Researcher: The target is the bacterial sulfur carrier protein ThiS: MLVHLNRQPVDCPTASTLQELLNSLGLSDRKGIAVARNDLVVPRPRWPQTPLQENDSITLIQATQGG

The starting antibody Fv, numbered sequentially along each chain, is: VH: EVQLVESGGGLVQPGGSLRLSCAASGFTFSRSYMNWVRQAPGKGLEWVGEILNHDDEYTTHYAESVKGRFTISRDDSKNSLYLQMNSLKTEDTAVYYCARLPVYTVTGGKIHNLDSPWGQGTTVTVSS VL: DIVMTQTPLSLSVTPGQPASISCKSSQSLDAGDKEKLLNWVLQKPGQSPQRLIYEASNRDSGVPDRFSGSGSGTDFTLKISRVEAEDVGVYYCMQNGVGATFGQGTKLEIK

A model of the two together, with the target as the first chain:
Amino acid sequence: MLVHLNRQPVDCPTASTLQELLNSLGLSDRKGIAVARNDLVVPRPRWPQTPLQENDSITLIQATQGG
Amino acid sequence: EVQLVESGGGLVQPGGSLRLSCAASGFTFSRSYMNWVRQAPGKGLEWVGEILNHDDEYTTHYAESVKGRFTISRDDSKNSLYLQMNSLKTEDTAVYYCARLPVYTVTGGKIHNLDSPWGQGTTVTVSS
Amino acid sequence: DIVMTQTPLSLSVTPGQPASISCKSSQSLDAGDKEKLLNWVLQKPGQSPQRLIYEASNRDSGVPDRFSGSGSGTDFTLKISRVEAEDVGVYYCMQNGVGATFGQGTKLEIK
Repeated sequence: MLVHLNRQPVDCPTASTLQELLNSLGLSDRKGIAVARNDLVVPRPRWPQTPLQENDSITLIQATQGG
Repeated sequence: EVQLVESGGGLVQPGGSLRLSCAASGFTFSRSYMNWVRQAPGKGLEWVGEILNHDDEYTTHYAESVKGRFTISRDDSKNSLYLQMNSLKTEDTAVYYCARLPVYTVTGGKIHNLDSPWGQGTTVTVSS
Repeated sequence: DIVMTQTPLSLSVTPGQPASISCKSSQSLDAGDKEKLLNWVLQKPGQSPQRLIYEASNRDSGVPDRFSGSGSGTDFTLKISRVEAEDVGVYYCMQNGVGATFGQGTKLEIK
């Protein structure tokens, strides 16, 4: 299955949920991030039940640097 | 103008059924997650359930107190949200609100919060 | 389910004095460094609920600046710097991460 992470294509042959994708990318424990699917923010508690579909747009939003 | 208008409330006996409707206007209903929230007389707010949008396959979630008895549905072509209530109990007596509870969107790498309107409510009384 | 616990459940405040309401969640409501899944909702007497604060600290449109929200993780606070008569009602904290869950509510009265 192909999805787009921050507009870059990512092949996720074994992931079927947002949680599984983020696990495979090593991102599920990273602090200070928010994740959106098709422009809607998906809160962390919903990641395990959020389905992925072909060509989904996944946006990773990191916390702003200290200012 | 953003509006949510509930209807269909009334008096029903225990074990009965009732269907509530919510008409939406003034925002993009089809992309919104929609919710039912109720308030028993003299009590606080209790979330009843939600229905997600088309992209999330219209997935529904329910509070444990109503699971198996209530069904949320929507018709995006009519900008309408519905609550089918079956096997009603006296504990279901409440004012029922439809609401768009907070959801966040991303545009241009930034997170935005959408308006969170509530309807005026419709009263359901379950009594012998 | 995420449990939301408010304290106190009732406040009686002299007009012009501050008020503070605490909300504690059973799970972290952080979605990111700045993004919090915590909201404050006010229900004035005889009215429908209306949102006051989103993302823990952002005032909704039309909400006076005497209202402020703060907090992170599991601990959040709503403050009113100078209570006015129009502020009476019931204040709820609400999480929007897994469905929605409300605290028990805090009734604010003028004494």

What does the site look like?

Modeller: Every structure and effect here comes from a prediction, and none from a binding measurement. The target offers nonpolar side chains at A36, L40, V41 and I61, along with two arginines, R37 and R46. In CDR-H3, VH Y104 and V106 form backbone hydrogen bonds with target V41 and D39. In CDR-H2, VH E50 pairs with target R46, while VL L37 and V98 rest against target P43 and P45.

Researcher: VH D56, in CDR-H2, forms a salt bridge with target R37. What does VH D56I do?

Modeller: Computed binding goes down, so the start remains the parent sequence. The design has no reliable pose to inspect. Isoleucine cannot pair with arginine, and losing that charge pair is the likely cost.

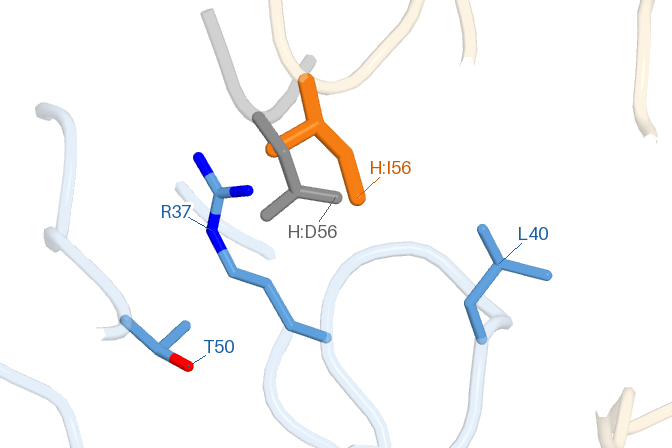
VH D56I is shown with the old side chain in gray, the new one in orange, and target R37, L40 and T50 in blue. Only one of the repeated predictions is pictured each time, with dashes for its possible hydrogen bonds; the text goes by what most predictions agree on, which may be fewer bonds.

Researcher: In CDR-L3, VL N96 grazes target P43 and VL G99 grazes target R46. What about VL N96E+G99Y?

Modeller: The pair is computed to be unfavorable and is dropped. The complex cannot be placed with confidence. Added charge or bulk may disturb the loop, but neither substitution can be blamed individually.

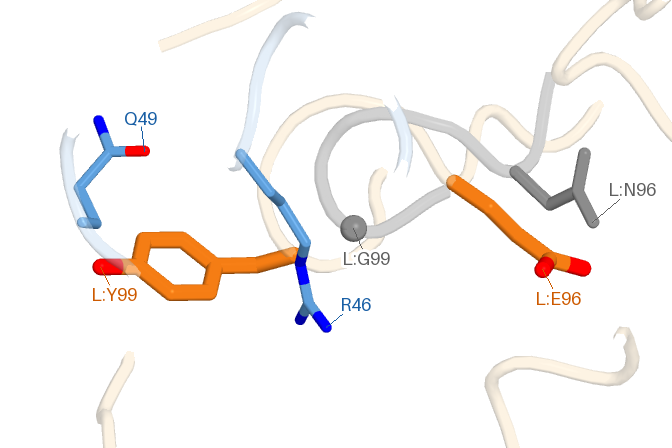
VL N96E+G99Y is shown with target R46 and Q49.

Researcher: VL K34, in CDR-L1, only just reaches target T64. How does VL K34V fare?

Modeller: Computed binding goes up, and this becomes the parent sequence. The valine sits against target G32 and A63. Elsewhere, VL V98 gains contact with target R46, and VL L37 loses target P43. A compact nonpolar side chain probably suits these small, uncharged residues better than a flexible lysine.

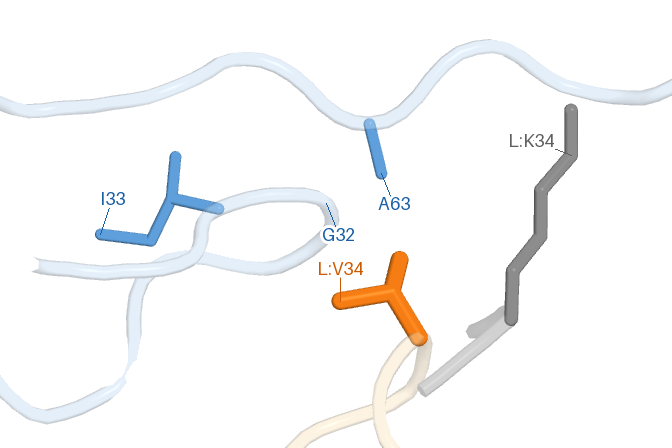
VL K34V is shown with target G32, I33 and A63, the old binder laid onto the new pose.

Researcher: In this parent sequence, VH E57 of CDR-H2 lies against target P51. What happens when VH E57R reverses its charge?

Modeller: That is computed to be favorable and is carried forward. Arginine lies against the same proline, so the contacts do not explain the gain.

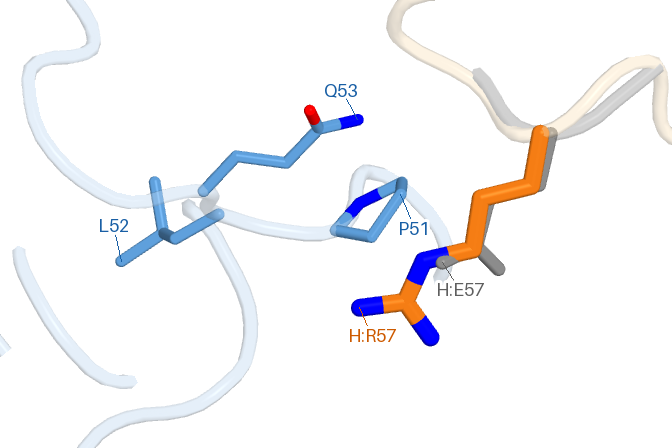
VH E57R is shown with target P51, L52 and Q53.

Researcher: And VH R57G, which removes the side chain resting on target P51?

Modeller: Computed binding goes down sharply, so arginine stays. Glycine makes no lasting contact with the target. Both glutamate and arginine have methylene groups to lay against the proline ring, and losing that surface, perhaps while loosening the loop, could account for the drop.

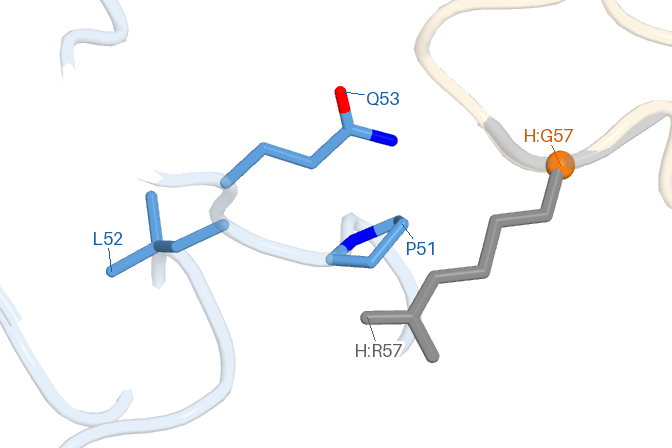
VH R57G is shown with target P51, L52 and Q53.

Researcher: VH V106 nestles against target A36 and I61, besides its backbone bond to target D39. What does VH V106L give?

Modeller: Computed binding is essentially unchanged, and valine is retained. Leucine keeps those contacts and adds packing against target D39 and T59, while VH D55 settles against target R37. The patch seems to accept either aliphatic residue, with no evident reward for extra contact.

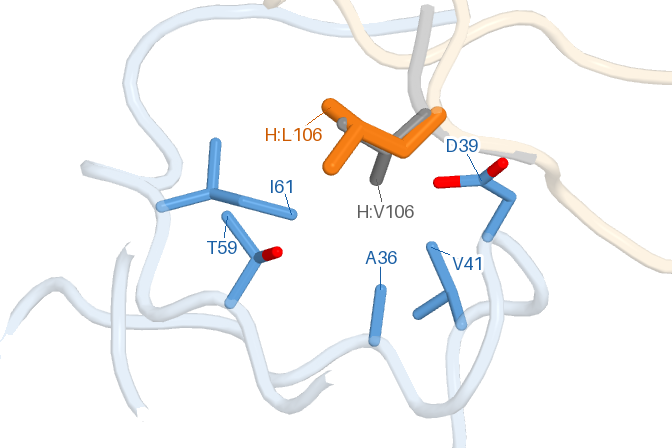
VH V106L is shown with target A36, D39, V41, T59 and I61.

Researcher: VH R31, in CDR-H1, hydrogen-bonds to the backbone of target N38. What about VH R31E?

Modeller: It is computed to be about neutral, so the parent sequence stands. Glutamate gives up the bond and merely brushes target L40, which suggests that the bond contributes little.

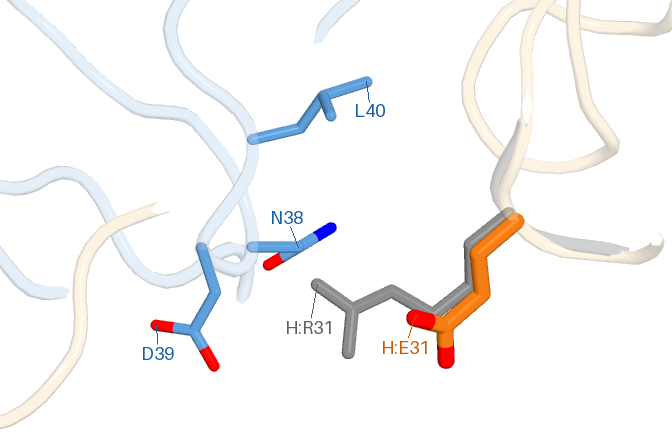
VH R31E is shown with target N38, D39 and L40.

Researcher: VH D55, in CDR-H2, has a backbone hydrogen bond to target R37 and also hydrogen-bonds to target N38. How does VH D55N compare?

Modeller: It is computed to be strongly unfavorable, and aspartate stays. Asparagine has backbone bonds to target R37 and Q53 but no bond to N38. VH V103 also comes off target L40, and VL V98 off target R46. Losing the N38 contact may unsettle the wider interface, even though the side chain hardly changes size.

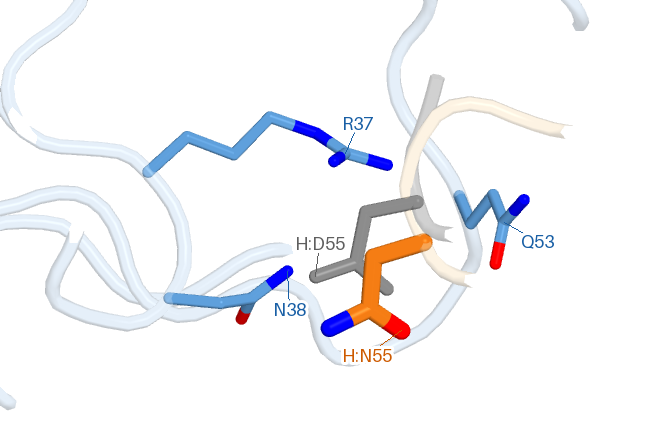
VH D55N is shown with target R37, N38 and Q53.

Researcher: VH V103, in CDR-H3, leans on target L40 in the parent sequence. What follows from VH V103Q?

Modeller: Computed binding goes up, and glutamine is adopted. It scarcely meets target L40, and VH R31 loses its bond to the backbone of target N38. These contacts leave the gain unexplained, though a polar residue may suit this loop position better.

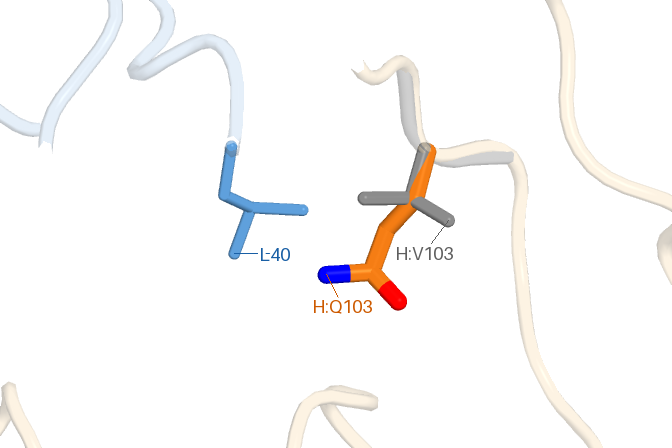
VH V103Q is shown with target L40.

Researcher: Take VH D56E + VL G32W. The aspartate pairs with target R37, and the CDR-L1 glycine skims target R44.

Modeller: Together they are computed to be unfavorable, and neither is kept. Glutamate preserves the salt bridge, tryptophan still only skims target R44, and VH Q103 now presses on target L40. The longer acid or the bulky ring could strain its loop, but this design cannot tell us which.

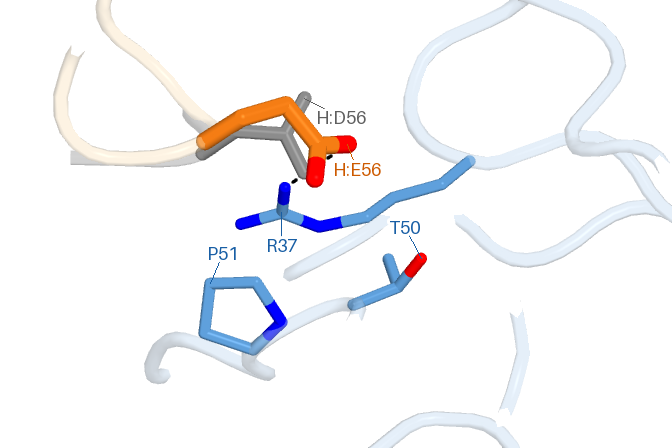
VH D56E is shown with target R37, T50 and P51.

Researcher: In CDR-L1, VL V34 contacts target G32 and A63, while VL E35 has only glancing contact with target A34, V41, P43 and R44. What does VL V34I+E35I do?

Modeller: Computed binding goes up, and both enter the parent sequence. VL I34 covers target G32, I33, A34, I61 and A63, and bonds backbone to backbone with target I33. VL I35 meets target V41, which VH I111 lets go.

Their neighbours adjust too. VL A31 gains a backbone bond to target K31, and VL G32 one to target G32. VL D33 trades its contacts with target K31 and G32 for a salt bridge with target R44. Fuller nonpolar coverage plausibly seats the loop along the target's backbone, though the credit belongs to the pair.

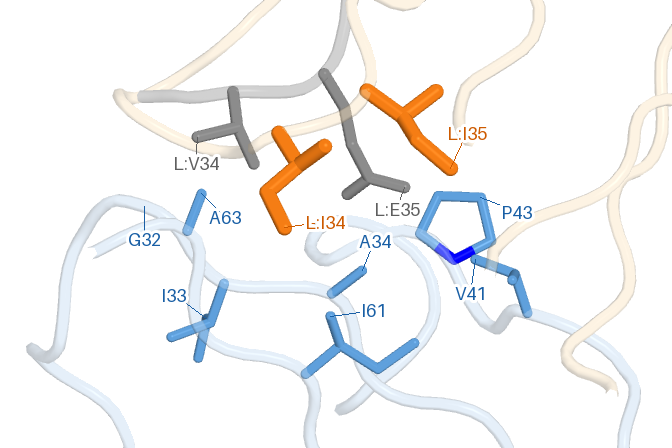
VL V34I+E35I is shown with target G32, I33, A34, V41, P43, I61 and A63.

Researcher: VH D55 now hydrogen-bonds with target R37, N38 and Q53, and VH I111 in CDR-H3 rests on target I61. What about VH D55W+I111Y?

Modeller: Computed binding holds about level, and the parent sequence is unchanged. Tryptophan lies against target N38, tyrosine keeps the contact with target I61, and VL I34 loses target A34. Packing on N38 might replace the hydrogen bond in a way asparagine does not, or the tyrosine might offset a loss.

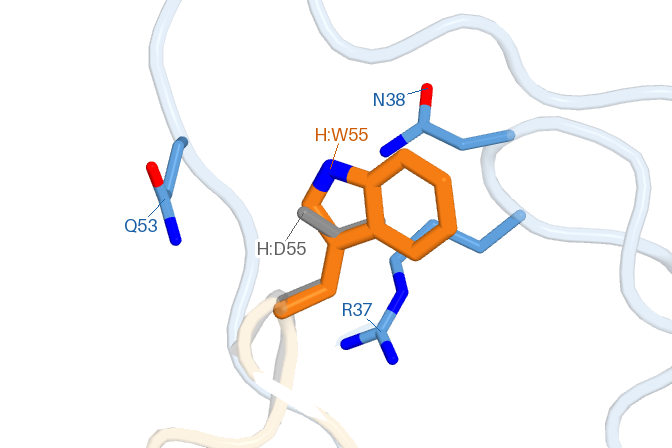
VH D55W is shown with target R37, N38 and Q53.

Researcher: VL G32 shares a backbone hydrogen bond with target G32. What does adding a methyl group through VL G32A do?

Modeller: There is no appreciable computed change, so glycine stays. Alanine keeps the bond and touches target K31, but VL A31 loses its backbone bond to that lysine. The two effects may cancel.

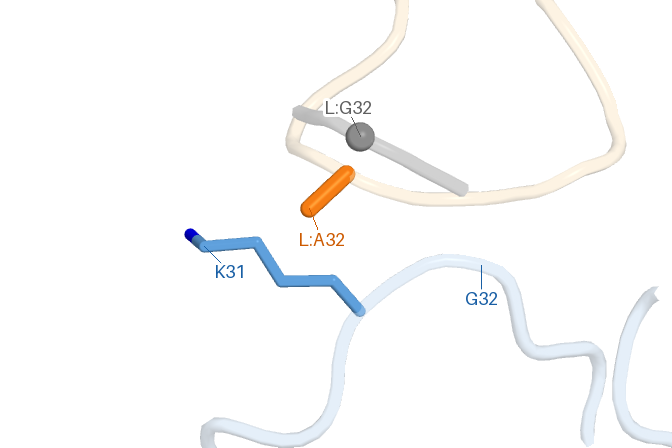
VL G32A is shown with target K31 and G32.

Researcher: VH Q103 has only marginal contact with target L40. How does VH Q103F fare?

Modeller: The substitution is computed to be unfavorable and is left out. Phenylalanine does pack against target L40, as valine does, yet both rank below glutamine. Nonpolar contact with L40 from this position apparently brings no net benefit.

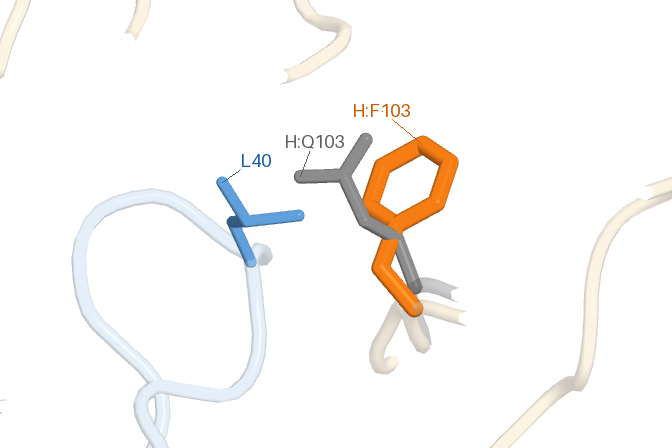
VH Q103F is shown with target L40.

Researcher: In CDR-H2, VH L52 lightly touches target R46, and VH D55 has its bonds to target R37, N38 and Q53. What about VH L52Y+D55W?

Modeller: Computed binding goes down, and the parent sequence stands. Tyrosine only grazes target R46 and Q49. Tryptophan keeps the backbone bond to target R37 and lies on N38, but the hydrogen bonds to N38 and Q53 are gone, as is the one from VL A31 to target K31. Two large rings may crowd the loop, although VH D55W never appears alone, so its share is unclear.

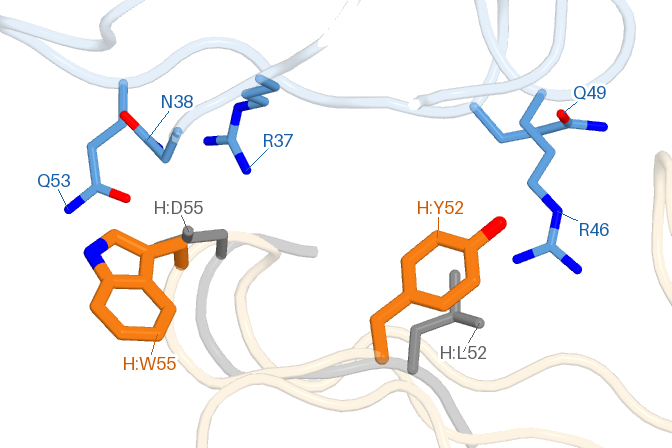
VH L52Y+D55W is shown with target R37, N38, R46, Q49 and Q53.

Researcher: Which design ranks highest overall?

Modeller: Relative to the start, it carries VH E57R+V103Q and VL K34I+E35I. Its computed binding is far better, and its interface is predicted with confidence. Its sequence is: VH: EVQLVESGGGLVQPGGSLRLSCAASGFTFSRSYMNWVRQAPGKGLEWVGEILNHDDRYTTHYAESVKGRFTISRDDSKNSLYLQMNSLKTEDTAVYYCARLPQYTVTGGKIHNLDSPWGQGTTVTVSS VL: DIVMTQTPLSLSVTPGQPASISCKSSQSLDAGDIIKLLNWVLQKPGQSPQRLIYEASNRDSGVPDRFSGSGSGTDFTLKISRVEAEDVGVYYCMQNGVGATFGQGTKLEIK

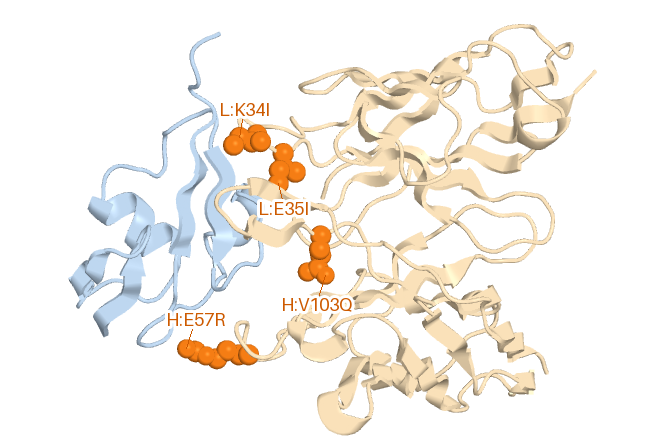
The whole final complex is shown with the target in pale blue, the binder in pale orange, and side chains that differ from the start as orange spheres.

Researcher: What does this target want from a binder?

Modeller: The predictions favor aliphatic side chains on its nonpolar surface: the VL I34 and I35 pair over target A34, V41, I61 and A63, valine or leucine at VH 106 against target A36 and I61, and VL L37 and V98 around target P45. Backbone hydrogen bonds from VH Y104 and V106 and from CDR-L1 accompany that packing.

Around it, the favored design sets acids against the target's arginines, with VH D56 at R37, VH E50 at R46 and VL D33 at R44. The predictions also favor arginine at VH 57 over target P51, glutamine at VH 103, and keeping aspartate at VH 55 beside target N38.

They disfavor isoleucine at VH 56, valine or phenylalanine at VH 103, and especially glycine at VH 57 and asparagine at VH 55. No design that adds an aromatic ring improves computed binding, and extra contact alone is a poor guide to a predicted gain.